# An antibody Fv against a RelE/ParE family toxin

The surface this antibody covers is a strand running into a short helix, flanked by a second helix and a neighbouring strand, with nonpolar side chains bordered by charged ones. It belongs to a RelE/ParE family toxin from a type II toxin-antitoxin system of Methanosarcinales.

Target sequence: MSFDVLVLPELFDRIPSELKQHIKSAIKELNDPFPGSGGNKKEIKGAGKVSYRLRVGNFRIFYNVDKDEKKVYVFDILTAEQAHKKYGRL

Starting design: VH: QVQLVQSGAEVKKPGASVKVSCKASGYTFLDYNIEWVRQAPRQGLEWMGEIWHDIDLKRLNQKFKDRVTMTRDTSTSTVYMELSSLRSEDTAVYYCARLRTGKGFDYWGQGTLVTVSS VL: DIVMTQTPLSLSVTPGQPASISCRSSQSLLSSNGKTLLYWYLHKPGQPPQLLIYEVSNRASGVPDRFSGSGSGTDFTLKISRVEAEDVGVYYCMQLYNYIYTFGGGTKVEIK

Predicted starting complex, target first:
């Protein structure tokens, strides 16, 4: 049920200081990483690996899930605009 | 001035636990993660894990699996690392260090010698 | 885990002569933010490790300009243009790229 959330501290370098705490708190929600009824978590198709994103206001938090080891790997934190440029419409 | 002051040396028997403290001063404690690194005799440096003490998030080296617990007390600006089920291989100097993103581990504690012997 | 391989294991250097230390990572250390997350530390006897170089080539505060770092991809080098007595110790490269941080095995620098 509960997953270990792995996030790289450097992903926060470009996030405004006033928003860092809010985004960090939202990342803790990824201890339950799968999409539910709320729609904030979404599976991303076509990446080869099974990837997801968590929506937090104007930000998108991208992660992979390893079910066997019960680990979540956060690999990107982008604004919606940056995410669109890098990954396309999601 | 940034300081990380660690608790004193410990002698433990195999199977026991040790808890090392690291008291931070001279900076805003909640703004920086604390890292733990150890060095066994005649060995290199080994990263053990980190704590994000603003949100109590931890990242642990899988080598230690369930043997490492990291906690913090924000009211005293102190981080704790507890290593359980000690083995003789756990004899080492244990360091805490502050992570400054973009710059690495910029300030280190003085080190805590933990000796595990029968 | 990312394996960090340092060569040589030790150097014995005449004072005033240059020294060069190599570090190879088992994969690229280029982060999504465009930074290469490779760091150098000096561990002097009786002291905690100290940061020398961050992000490949940037000297930390107070580090003399005789220290320089370079490299790209998976191959990195620390150079000391003129080794001095206070430079004695073990030098470690480290990566902060992935979810498990790793150090190189270390390079001991001694004065001849």

All structures and binding outcomes here are computed, and none has been checked by experiment. Antibody residues carry H: (heavy) or L: (light) and are numbered sequentially along each chain; target residues have no prefix. Each trial modifies the incumbent, the best design so far, and only improvements are carried forward.

## The main contacts of both chains

Is serine in place of L:Asn33 an improvement over the starting design?

Prediction: No, it is a large step backward. The asparagine hydrogen-bonds to the Glu10 backbone and to Arg14, against which it also rests. The variant has no reliable bound structure, perhaps because serine is too short to reach both partners.

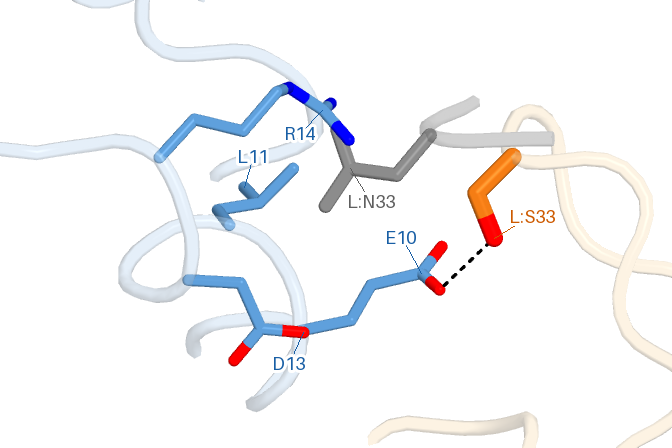
Serine in place of L:Asn33 near Glu10 and Arg14, with the old side chain gray, the new one orange and target residues blue. In every panel, a dashed line is a polar contact in that particular model; the text counts only contacts that most of the models share.

With proline in place of H:Ile55 and aspartate in place of H:Arg59, is binding better, worse or the same?

Prediction: Far worse. The isoleucine lies against Lys24 and Lys28, its backbone hydrogen-bonding to the latter, while the arginine covers Leu6. The variant cannot be placed with confidence. Proline may distort the loop, or aspartate may suit the leucine poorly.

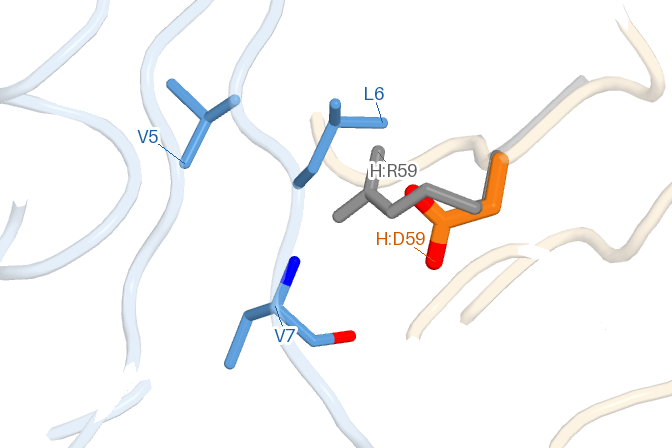
Aspartate in place of H:Arg59, overlaid on the incumbent's pose near Val5, Leu6 and Val7.

True or false: phenylalanine in place of L:Tyr99, with aspartate in place of L:Tyr101, loosens binding.

Prediction: True, and greatly. L:Tyr99 nestles against Leu6, Val7, Leu8 and Tyr73 and hydrogen-bonds to the Val74 backbone; L:Tyr101 grazes Pro9. No convincing complex forms afterward. Losing a hydroxyl or bringing charge to a nonpolar patch could each be responsible.

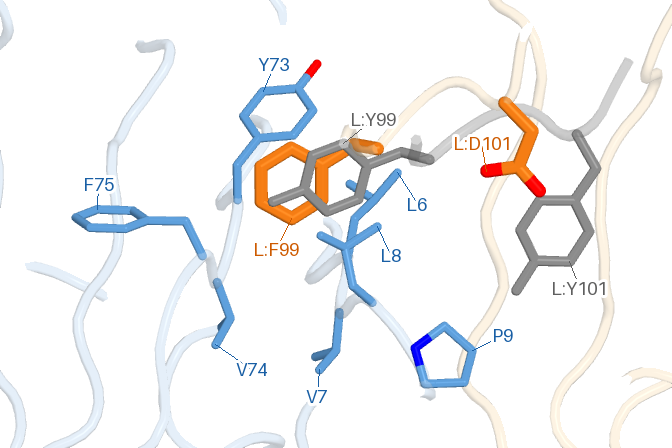
Phenylalanine in place of L:Tyr99 and aspartate in place of L:Tyr101, with Leu8, Pro9, Tyr73 and Val74.

What happens to binding with phenylalanine in place of H:Glu50 and glutamate in place of H:Ile55?

Prediction: It likely drops sharply. H:Glu50 only brushes Val7 and Pro9, whereas H:Ile55 leans on Lys24 and Lys28. Glutamate might seem a natural partner for lysines, yet the variant's position is uncertain. The new ring may crowd the interface, or the lysines' hydrocarbon stems may prefer isoleucine.

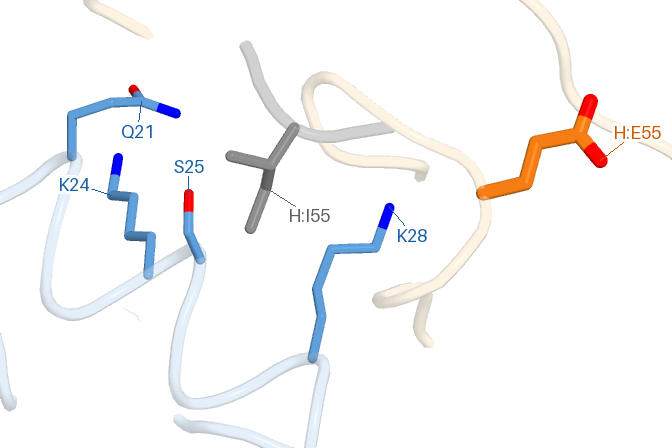
Glutamate in place of H:Ile55, overlaid on the incumbent's pose beside Lys24 and Lys28.

What do leucine in place of H:Trp52 and tryptophan in place of L:Asn33 do to affinity?

Prediction: They lower it greatly. H:Trp52 spans Val7, Leu8, Pro9, Phe12 and Lys24, and L:Asn33 bonds to Glu10 and Arg14. The variant finds no dependable fit, plausibly because a broad nonpolar surface shrinks while a compact polar site gains bulk.

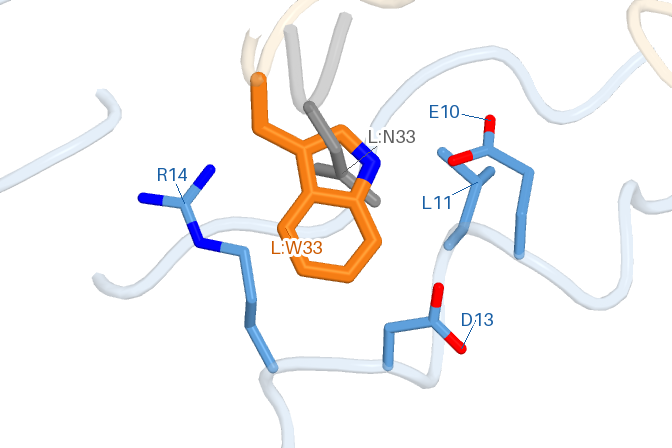
Tryptophan in place of L:Asn33, overlaid on the incumbent's pose near Glu10 and Arg14.

## The rim at CDR-L1 and CDR-H2

Does alanine in place of L:Ser31 improve on the incumbent?

Prediction: No, it is a major setback. The serine only skims Glu10, yet removing its hydroxyl leaves no trustworthy complex. So faint a contact does not explain the loss; the hydroxyl may help shape the loop.

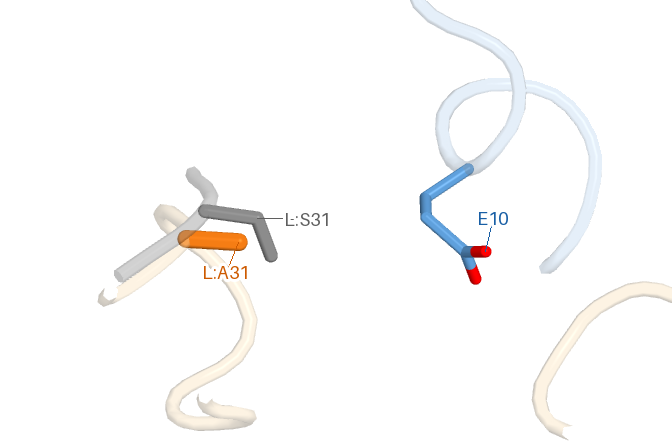
Alanine in place of L:Ser31, beside Glu10.

Is binding better, worse or the same with serine in place of H:Asp54 and leucine in place of H:Ile55?

Prediction: Much worse. The aspartate forms a salt bridge with Lys24, and the isoleucine meets Lys24 and Lys28. The new contacts cannot be read reliably. Serine's lack of charge is a plausible cause, though leucine's different branching may also matter.

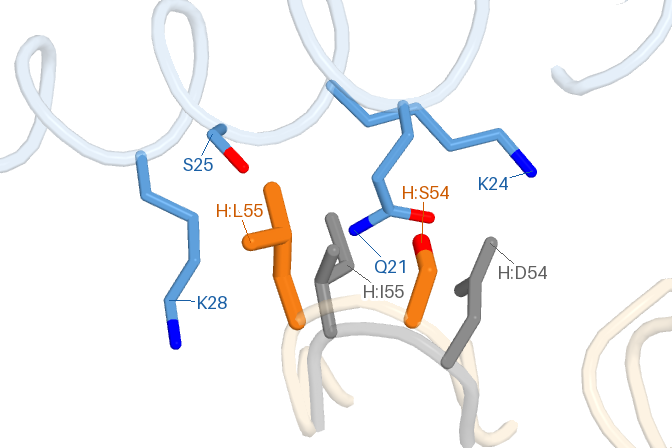
Serine in place of H:Asp54 and leucine in place of H:Ile55, overlaid on the incumbent's pose near Lys24 and Lys28.

True or false: tyrosine in place of H:Asp54, with asparagine in place of L:Ser32, weakens binding.

Prediction: True, by a wide margin. H:Asp54 pairs with Lys24, while L:Ser32 lightly touches Leu11, Arg14, Phe75, Asp76 and Lys86. No clear binding mode remains. Tyrosine cannot supply the salt bridge, and asparagine may be cramped where serine fits.

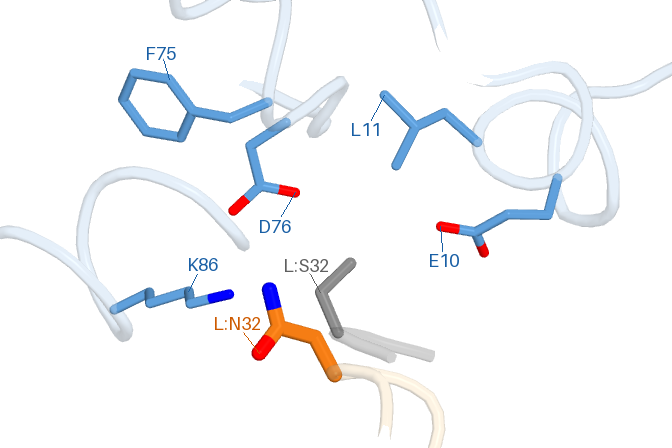
Asparagine in place of L:Ser32, overlaid on the incumbent's pose among Leu11, Phe75, Asp76 and Lys86.

What happens to binding with threonine in place of H:Lys58 and aspartate in place of L:Asn33?

Prediction: It likely falls steeply. The lysine hardly reaches Val5, but the asparagine bonds to Arg14 and the Glu10 backbone. The variant has no secure placement. Aspartate lacks the amide's hydrogen-bond donor and could be repelled by Glu10 and Asp13, although the trial does not isolate it.

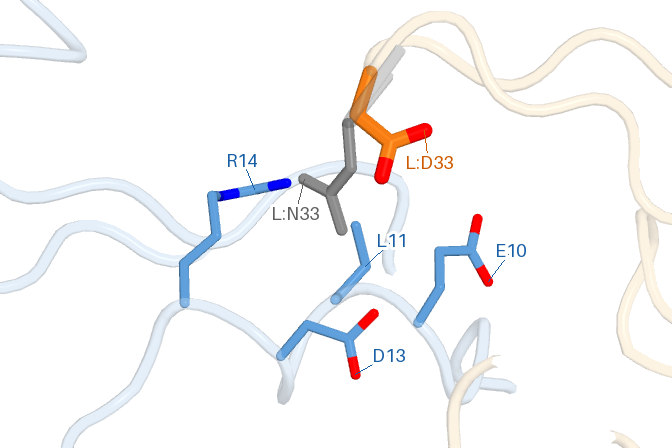
Aspartate in place of L:Asn33, near Glu10, Asp13 and Arg14.

## Around the target's Pro9 and Glu10

What does valine in place of both H:Trp52 and H:Arg59 do to affinity?

Prediction: It lowers it severely. Together the original side chains cover Leu6 through Pro9, plus Phe12 and Lys24. With valines, no credible complex emerges. They are hydrophobic but probably too short to cover that surface.

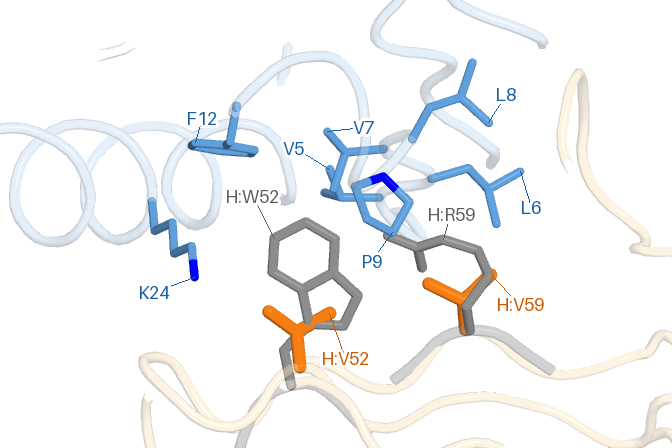
Valine in place of H:Trp52 and H:Arg59, overlaid on the incumbent's pose near Leu6, Pro9, Phe12 and Lys24.

Is aspartate in place of H:Leu99, with serine in place of L:Tyr97, an improvement?

Prediction: No, it is a long step backward. The leucine rests on Pro9 and the tyrosine grazes Leu8; how the variant would sit is unclear. A carboxylate is probably a poor partner for proline's nonpolar ring, and serine may add to the loss.

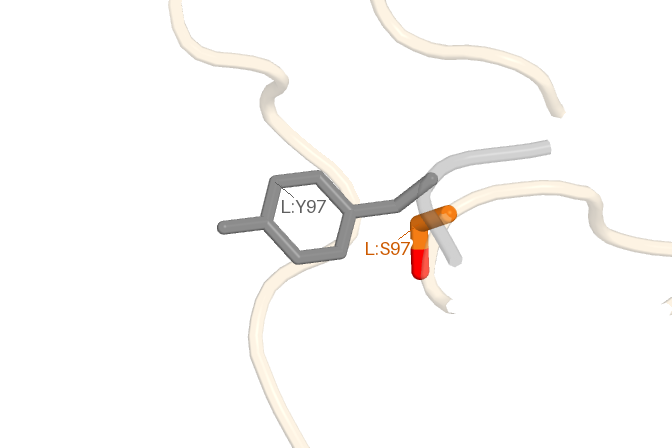
Serine in place of L:Tyr97, with no target residue near enough to draw.

Is tyrosine in place of L:Ser31 better, worse or the same for binding?

Prediction: Far worse. Serine's glancing contact with Glu10 gives way to an unreliable complex. Since alanine also fares badly, the position may need a side chain both compact and polar.

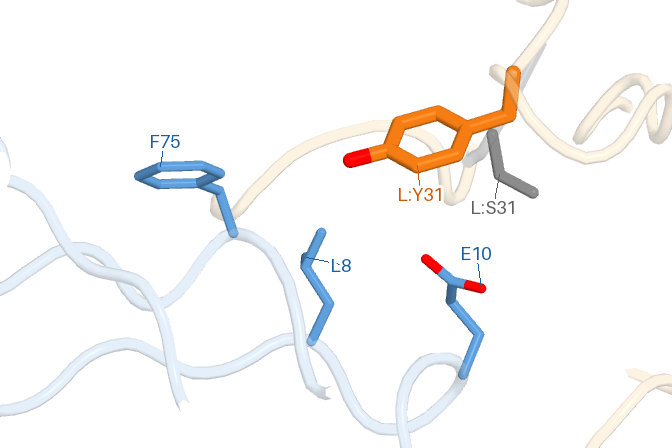
Tyrosine in place of L:Ser31, overlaid on the incumbent's pose near Leu8, Glu10 and Phe75.

True or false: with lysine in place of L:Leu37, the antibody binds less tightly than the incumbent.

Prediction: False; it binds more tightly. Leucine merely lies against Glu10, whereas lysine forms a salt bridge with it, suggesting a benefit from complementary charge. H:Asp54 also settles against Lys24, though the hydrogen bonds from H:Ile55 to Lys28 and L:Asn33 to Glu10 disappear. L:Lys37 is carried forward.

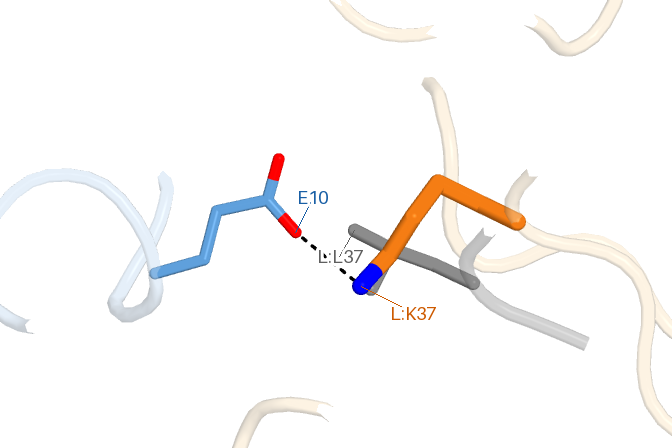
Lysine in place of L:Leu37, beside Glu10.

## The periphery and the CDR3 loops

What happens to binding with threonine in place of both H:Leu30 and H:Lys58?

Prediction: It likely stays put. Neither side chain at H:30 has a lasting target contact, and H:58 goes from brushing Val5 and Leu6 to brushing Val5 alone. A new hydrogen bond between H:Gln62 and Lys71 brings no evident gain, so the incumbent stays.

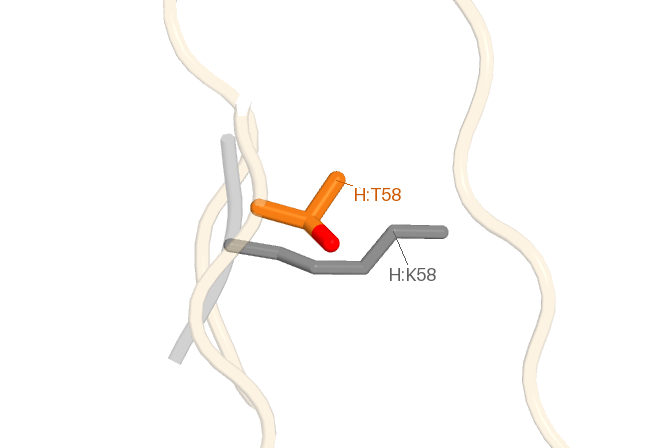
Threonine in place of H:Lys58, with no target residue near enough to draw.

What do methionine in place of H:Ile34 and valine in place of L:Tyr97 do to affinity?

Prediction: They raise it. Before and after, H:34 has no steady contact and L:97 only skims Leu8. Elsewhere, L:Tyr101 now presses on Leu8, and the hydrogen bonds from H:Ile55 to Lys28 and L:Asn33 to Glu10 return. The benefit seems indirect, perhaps from loop repositioning, and cannot be assigned to either change. Both join the incumbent.

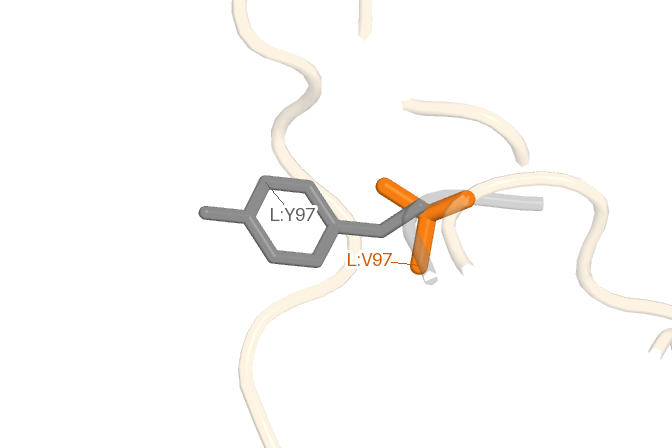
Valine in place of L:Tyr97, with no target residue near enough to draw.

Does isoleucine in place of H:Leu99, with glycine in place of L:Val97, improve on the incumbent?

Prediction: No, it falls far behind. Isoleucine loses leucine's hold on Pro9, while glycine still grazes Leu8. H:Thr101 parts from Pro9 and Asp13, and H:Trp52 from Leu8. New packing of H:Arg59 against Pro9 and L:Tyr99 against Val74 does not compensate. Leucine's exact shape may matter, or glycine may loosen its loop.

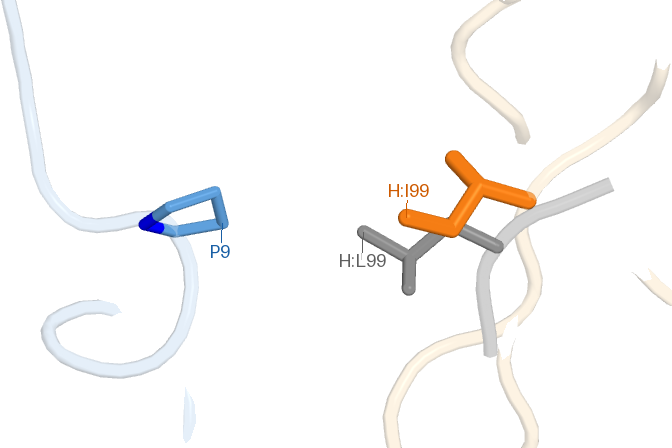
Isoleucine in place of H:Leu99, near Pro9.

With glycine in place of H:Leu99 and valine in place of L:Tyr101, is binding better, worse or the same?

Prediction: Much worse. The leucine meets Pro9 and the tyrosine Leu8, but neither replacement keeps a steady contact. H:Trp52 also leaves Leu8, and the L:Lys37 salt bridge to Glu10 breaks. The smaller residues probably leave the nonpolar centre underfilled.

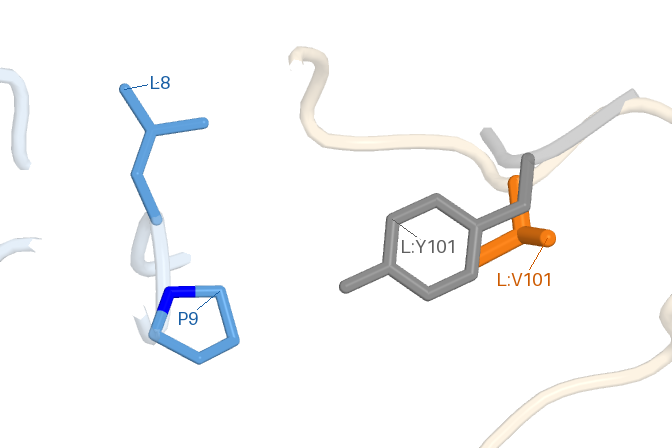
Valine in place of L:Tyr101, near Leu8 and Pro9.

True or false: glutamate in place of H:Arg100, with asparagine in place of L:Ser31, loosens binding.

Prediction: False; binding tightens. Neither residue at H:100 steadily touches the target, and asparagine brushes Glu10 as serine does. The L:Lys37 salt bridge is lost, so the contacts do not explain the gain. Asparagine fits the inferred preference for compact polarity at L:31, but the charge reversal could equally be responsible. Both changes are kept.

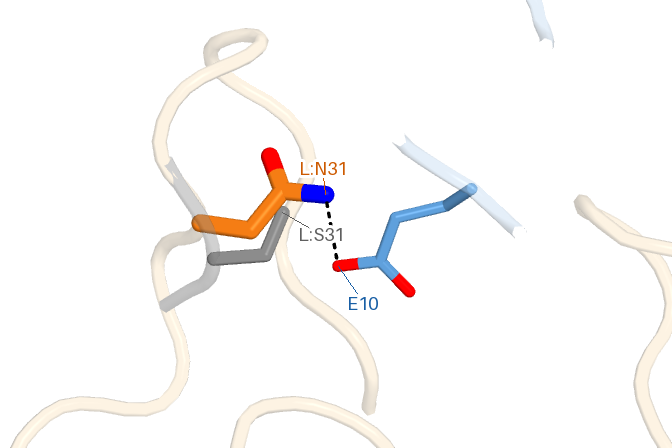
Asparagine in place of L:Ser31, beside Glu10.

## The whole interface

The best design overall combines H:Met34, H:Glu100, L:Asn31, L:Lys37 and L:Val97. It is predicted to bind far better than the start, with a confidently modelled interface.

Final design: VH: QVQLVQSGAEVKKPGASVKVSCKASGYTFLDYNMEWVRQAPRQGLEWMGEIWHDIDLKRLNQKFKDRVTMTRDTSTSTVYMELSSLRSEDTAVYYCARLETGKGFDYWGQGTLVTVSS VL: DIVMTQTPLSLSVTPGQPASISCRSSQSLLNSNGKTKLYWYLHKPGQPPQLLIYEVSNRASGVPDRFSGSGSGTDFTLKISRVEAEDVGVYYCMQLVNYIYTFGGGTKVEIK

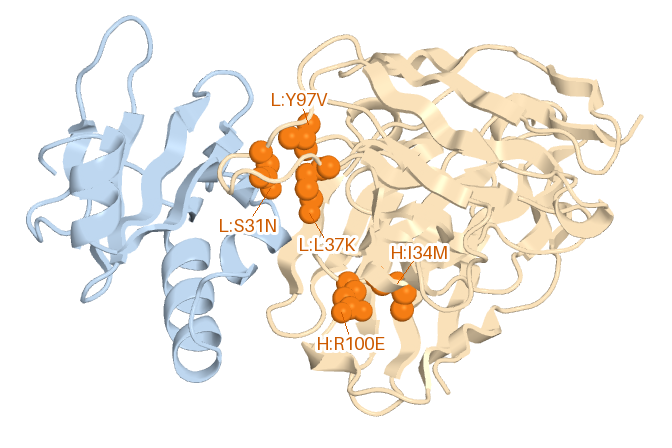
The final complex, with the target pale blue, the antibody pale orange and side chains that differ from the start as orange spheres.

What does this target want from a binder?

The predictions favor large, well-fitted side chains over the nonpolar stretch from Leu6 to Pro9: aromatic rings at H:Trp52, L:Tyr99 and L:Tyr101, H:Leu99 against Pro9, and the long H:Arg59 over Leu6. Around that centre, they favor acidic H:Asp54 at Lys24, nonpolar H:Ile55 along Lys24 and Lys28, and compact hydrogen-bonding groups, with H:Thr101 at Asp13 and L:Asn33 at the Glu10 backbone. Most of these preferences are inferred from contacts and paired changes.

Near Glu10, the predictions prefer lysine to leucine at L:37, although its salt bridge is absent from the final model, and serine or asparagine at L:31 rather than alanine or tyrosine. They argue against shrinking the central side chains, putting acids beside the nonpolar stretch or replacing L:Asn33. The predicted gains come from keeping the core and adjusting the positions around it.